User: The target is an SMP-30/gluconolactonase/LRE-like protein from leotiomyceta, possibly just one domain of it: MKTYTVSEPFLDVRCELAEGLYWEASEGENHLRFVDIVKQDVYRVDLARGPEALTKRSLDTSISVTADIADSKDAFIFGGKRGIGIASKLESEKYHRYVKGFWEGDDDADAKYHSMRANDGAVDSQGRFWVGVVNDPLVTEFAPVGALFRYDLDGSLHRVLDSVTIPNGLSWSLDDRTMYFTDSPTRCIYAFDFAAESGTVSNRRVFFQVPEGEGVPDGHAQDILGNLWVALWGGWKVVGISPTGEVFAEIKLPIRCPTVTGEDLYVGSEADPELHKYPDSARYQGAIFRCPIGIRGRKPNLARVKVNMP

The starting design is a 68-residue minibinder: SEISKLGLTFEQKRRLLFFRMKEYAVLQYEAANATGENAEEAERKYERARELFRELLAEYRAENAARQ

How does it sit?

Reply: Binder helix 2 makes most of the contacts. Its F18 lies against target V38, P137 and L138, and its F19 against target W233, R256, C257 and P273. Binder R14, K22 and E30 form salt bridges, while helix 3 reaches the target loop around E141. All structures and effects on binding here are computed predictions, not measurements.

User: Is the F18->Y variant a weaker or stronger partner for the target?

Reply: Apparently neither, in the prediction. The ring stays against target V38 and P137, trading L138 for target L17, and the added hydroxyl hydrogen-bonds to target R117. That brings no net gain, so F18 stays.

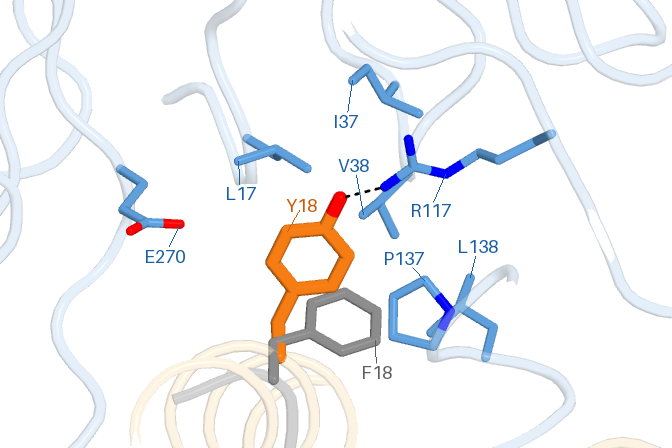
F18->Y near target V38, R117, P137 and L138, with the old side chain gray, the new one orange and target residues blue. These views use one predicted model apiece and draw its polar contacts as dashes; the text follows the consensus of the predictions, so the two can differ.

User: True or false: compared with the running best, Y29->H changes binding very little.

Reply: True, as modelled. Both rings rest on target P185 and T186, suggesting that a smaller, more polar ring covers this patch adequately. The starting design remains the running best.

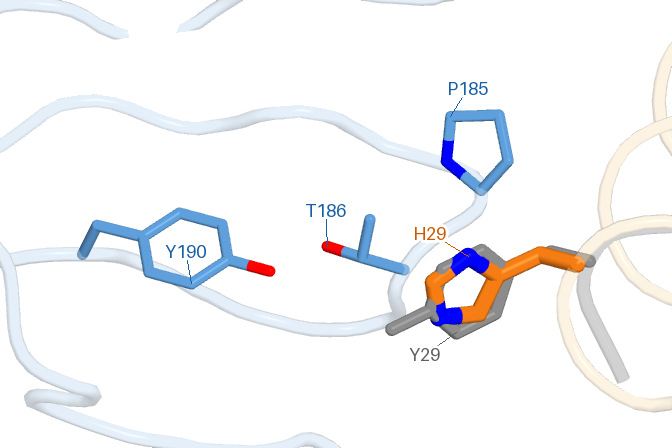
Y29->H beside target P185 and T186.

User: Can the variant with R15->T and R20->W out-bind the running best?

Reply: Yes, by a wide predicted margin, and both substitutions carry forward. Binder R15 lies against target E16 and A271; the short threonine keeps the A271 contact and hydrogen-bonds to E16. Binder R20 has no lasting contact, and tryptophan only grazes target E274. Binder L17 also settles onto target P137 and L138. The helix may sit more snugly, but neither substitution can be credited alone.

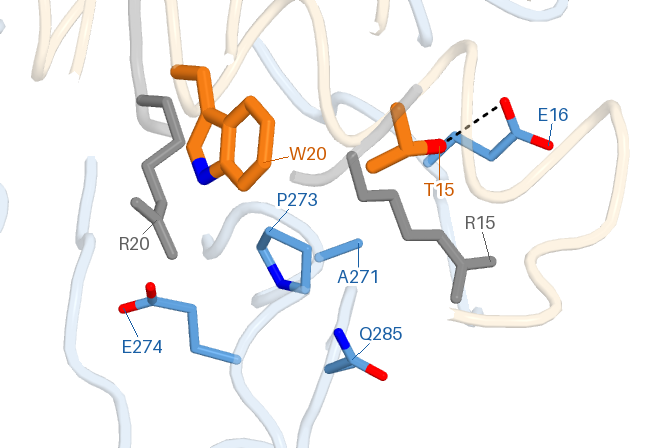
R15->T and R20->W near target E16, A271 and E274.

User: How's binding affected by L17->F with F19->V?

Reply: Very negatively, the prediction says, so both are dropped. Binder L17 covers target P137 and L138, and binder F19 spreads from target W233 to P273. The variant cannot be placed reliably on the target, so there are no new contacts to read. Crowding at 17 or lost coverage at 19 could contribute.

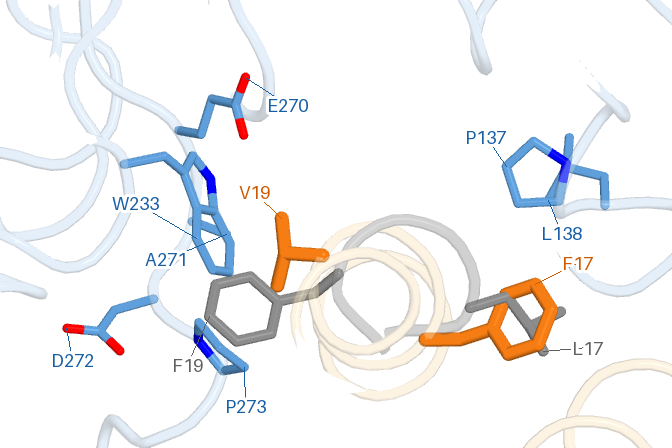
L17->F and F19->V, with target P137, L138, W233 and P273.

User: Does M21->Q make a weaker or stronger partner?

Reply: Stronger, it appears from the modelling, and it joins the running best. Methionine touches target N135, P137 and F142. Glutamine keeps the P137 and F142 contacts and hydrogen-bonds to the backbone of N135. The likely advantage is similar reach with an amide tip, which can satisfy a backbone polar group.

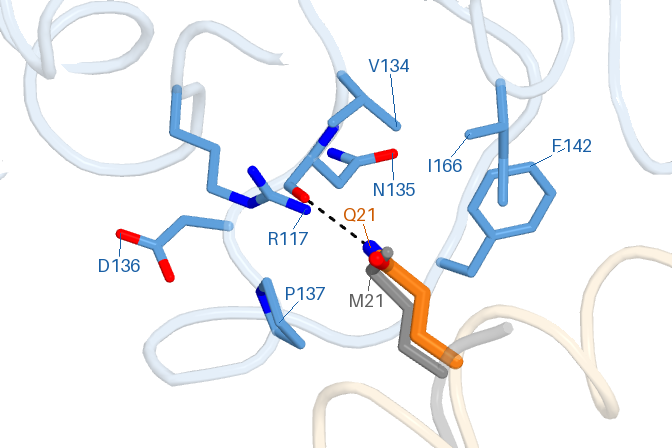
M21->Q among target N135, P137 and F142.

User: True or false: F19->Y with L57->R changes binding very little.

Reply: False; predicted binding deteriorates sharply, and neither is kept. Tyrosine hydrogen-bonds to target R256 but loses phenylalanine's contacts with C257 and E270 through D272. On helix 3, binder L57 covers target L138, V139 and T140; arginine retains only T140 and forms a salt bridge with E141. The new polar bonds may not repay the lost packing, though the blame cannot be divided.

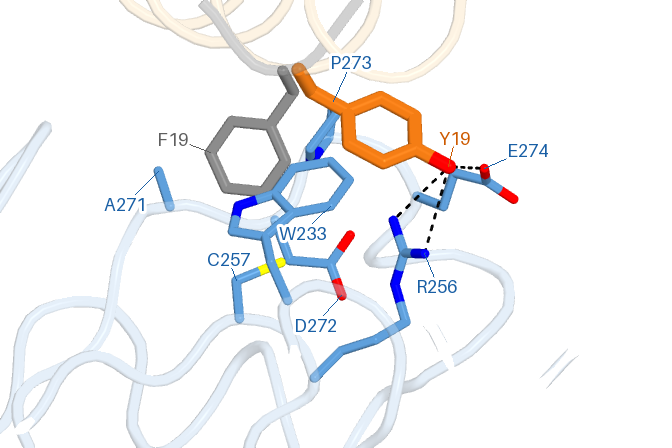
F19->Y near target W233, R256 and P273.

User: Can Q28->P with Y60->F out-bind the running best?

Reply: No, it is predicted to fall far short and is set aside. Binder Q28 rests on target F142, a contact proline loses, while either ring at binder position 60 touches target L138. Proline lacks the backbone NH a helix needs, making it the likelier culprit, but this candidate does not isolate it.

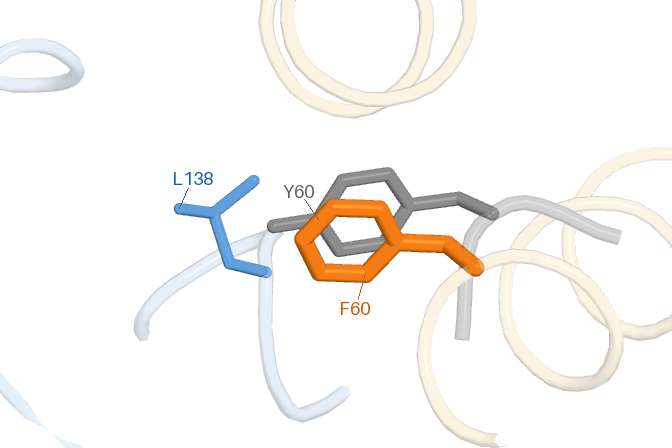
Y60->F beside target L138.

User: How's binding affected by E11->D with A25->L?

Reply: Negatively, with a large computed drop, so neither stays. Binder E11 only brushes target E16, whereas binder A25 nestles among target F142, I166 and P185. The variant has no dependable bound arrangement. Leucine may be too big for alanine's niche, though aspartate, a poorer helix former than glutamate, could also matter.

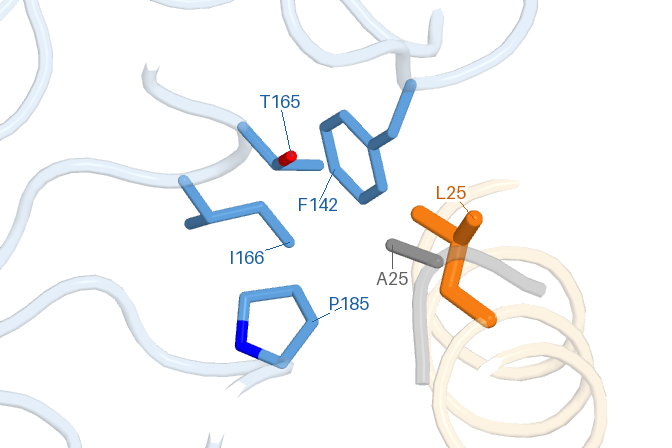
A25->L, with target F142, I166 and P185.

User: Is the variant with L17->A and L57->D a weaker or stronger partner?

Reply: Much weaker, the model indicates, and it is discarded. Together the binder's leucines cover target P137 through T140, and neither replacement holds a lasting contact. Alanine is short, and aspartate puts charge beside nonpolar side chains, so either could loosen the hold on this loop.

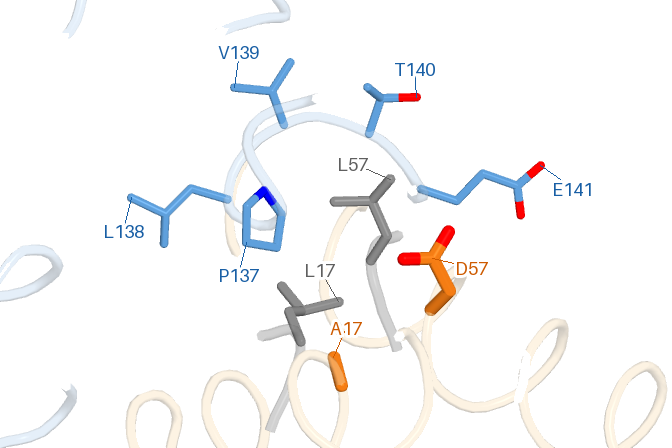
L17->A and L57->D along target P137 to E141.

User: True or false: L16->S changes binding very little.

Reply: True, by prediction. Binder L16 touches target P273 and E274, and serine keeps only P273. A large hydrophobic side chain seems unnecessary here, but without a gain the running best retains leucine.

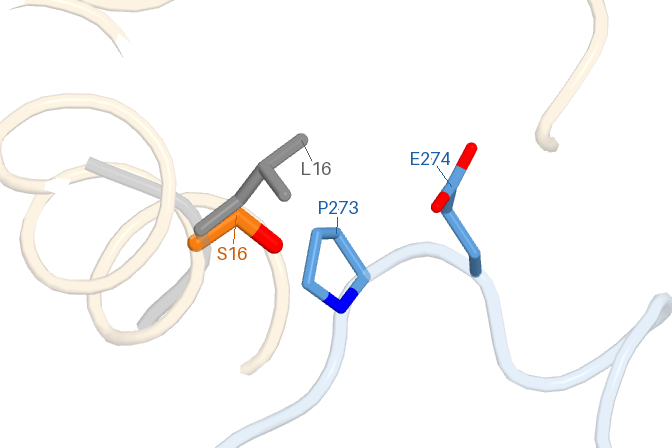
L16->S beside target P273 and E274.

User: Can F19->Q with E23->I out-bind the running best?

Reply: No, it ties in the prediction and is not adopted. Glutamine keeps phenylalanine's contacts with target W233, A271 and P273 and hydrogen-bonds to E270. Isoleucine gives up binder E23's salt bridge with target R256, but removes a negative charge near E274 and lies against W233, P273 and E274. Binder K22 also gains salt bridges with target E19 and E270. Gains and losses may cancel, so position 19 need not be aromatic in this pairing.

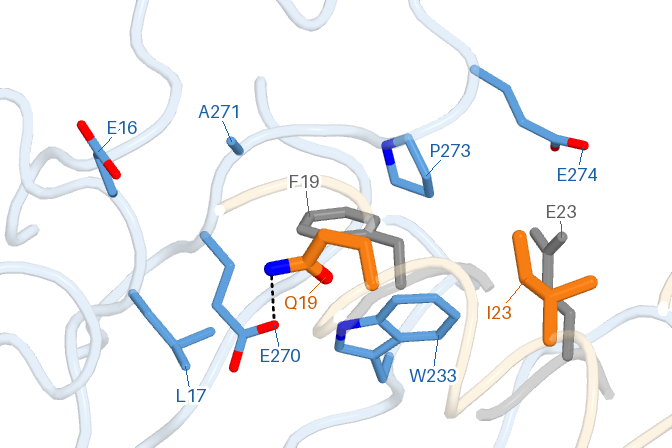
F19->Q and E23->I near target W233, E270, P273 and E274.

User: How's binding affected by Y24->F with R61->F?

Reply: Negatively, and heavily so in the model; both are left behind. Binder Y24 hydrogen-bonds to target E141 and leans on F142, while phenylalanine, lacking the hydroxyl, merely touches E141. Binder R61 skims target L138 and V139, and its replacement rests on V139. The lost hydrogen bond is a plausible cause, but the substitutions are not separated.

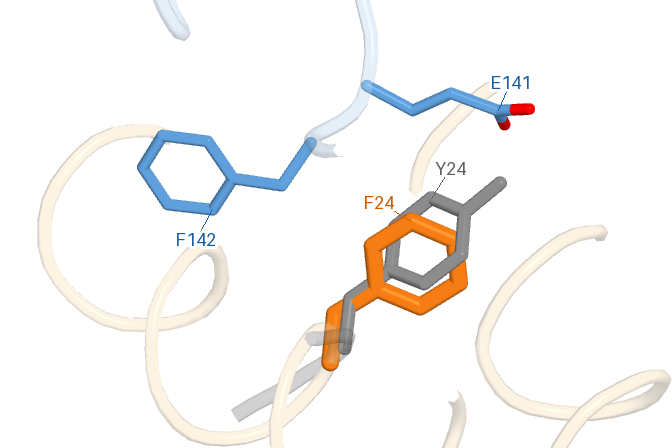
Y24->F beside target E141 and F142.

User: Is the L57->F variant a weaker or stronger partner?

Reply: Far weaker, as predicted, so leucine stays. The ring keeps target V139 and T140 but loses L138, and binder L17 comes away from target P137 and L138. Since this substitution stands alone, it suggests that being hydrophobic is not enough here. Leucine's shape appears to matter, consistent with the arginine and aspartate candidates.

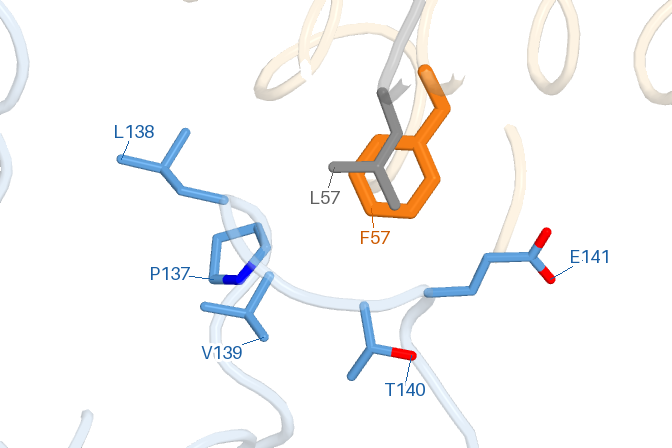
L57->F against target L138, V139 and T140.

User: True or false: R50->K changes binding very little.

Reply: True, computationally, and R50 is retained. Arginine forms a salt bridge with target E141, which lysine hardly reaches. Binder R54 also pairs with E141, perhaps making the bridge from position 50 dispensable.

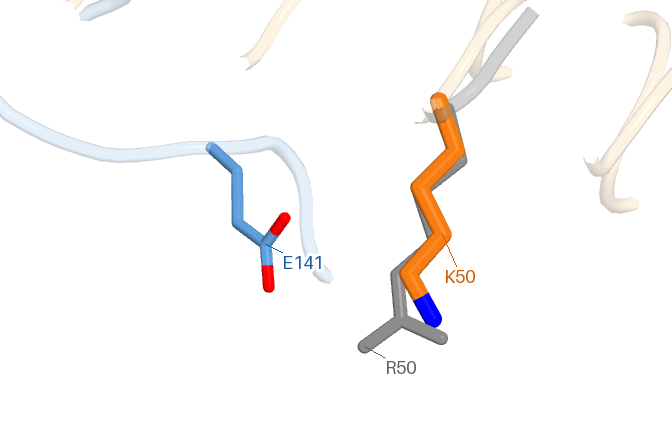
R50->K near target E141.

User: Can V26->I out-bind the running best?

Reply: No, the prediction is a tie, and valine stays. Binder V26 touches target P185, and isoleucine extends to V216 and W233 as well. There seems to be room for the extra carbon, but no reward for it.

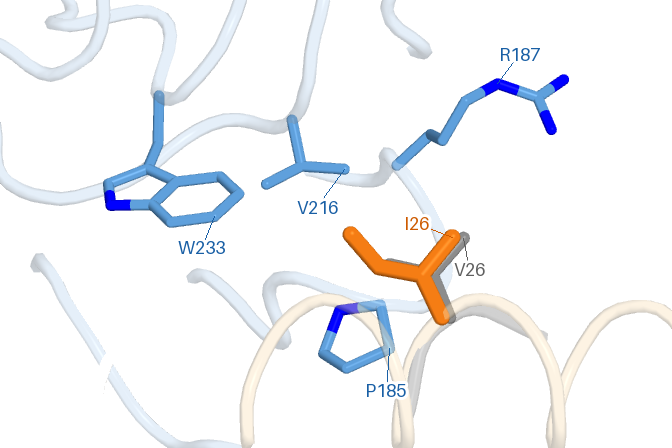
V26->I near target P185, V216 and W233.

User: How's binding affected by F18->W?

Reply: Negatively, according to the model, so F18 remains. Both rings touch target L17, I37, V38, R117, P137 and L138, so those contacts do not explain the decline. Elsewhere, binder T15, L16 and L17 each lose a contact, although new polar bonds appear. Given the earlier tie with tyrosine, the pocket may accept a single ring while a fused one nudges the helix.

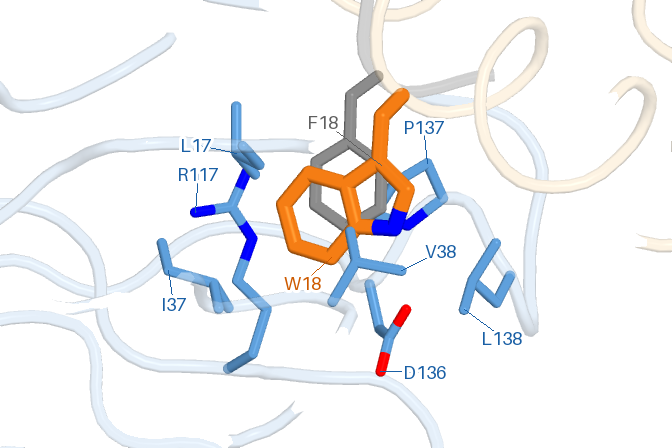
F18->W among target L17, I37, V38, R117, P137 and L138.

User: Does K22->Q make a weaker or stronger partner?

Reply: Apparently neither, as computed, and lysine is kept. Binder K22 lies along target I166 and W233 and forms a salt bridge with D218. Glutamine loses the bridge and rests on V216 and W233. Burying a charge has a cost, which may offset what the bridge offers.

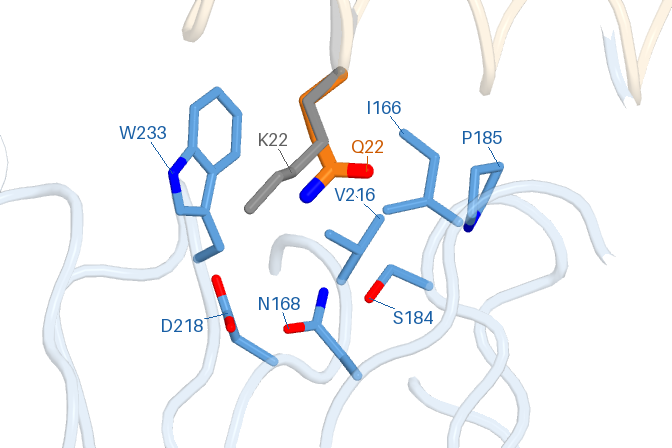
K22->Q near target I166, V216, D218 and W233.

User: Which design comes out best overall?

Reply: The one carrying R15->T, R20->W and M21->Q, which is predicted to bind far better than the start, with a confidently modelled interface: SEISKLGLTFEQKRTLLFFWQKEYAVLQYEAANATGENAEEAERKYERARELFRELLAEYRAENAARQ

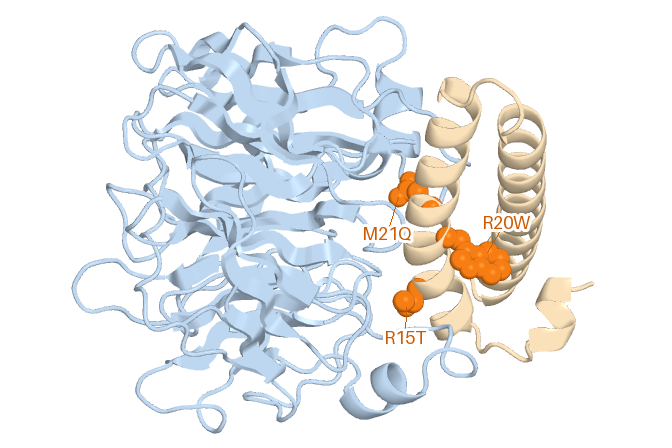
The final complex, with the target pale blue, the binder pale orange and side chains that differ from the start as orange spheres.

User: What does this target want from a binder?

Reply: The predictions favor a helix laid across its loops, with a second helix supporting the hold on target P137 through F142. On the binder, they favor a single aromatic ring at 18, glutamine at 21 to bond with the target backbone, and leucine at 57. T15 and W20 help as a pair. Phenylalanine at 19 covers target W233 and P273, though glutamine serves when accompanied by I23.

Evidence from paired substitutions also supports keeping binder L17, a small residue at 25 and Y24 with its hydrogen bond to target E141. Binder positions 16, 22, 26, 29 and 50 each tolerate the alternative tried.

The predictions disfavor tryptophan at 18 and phenylalanine at 57 and, less certainly, charge at 57 or proline within helix 2. Extra bulk or an added polar bond is no guarantee of better predicted binding, especially when existing packing is lost.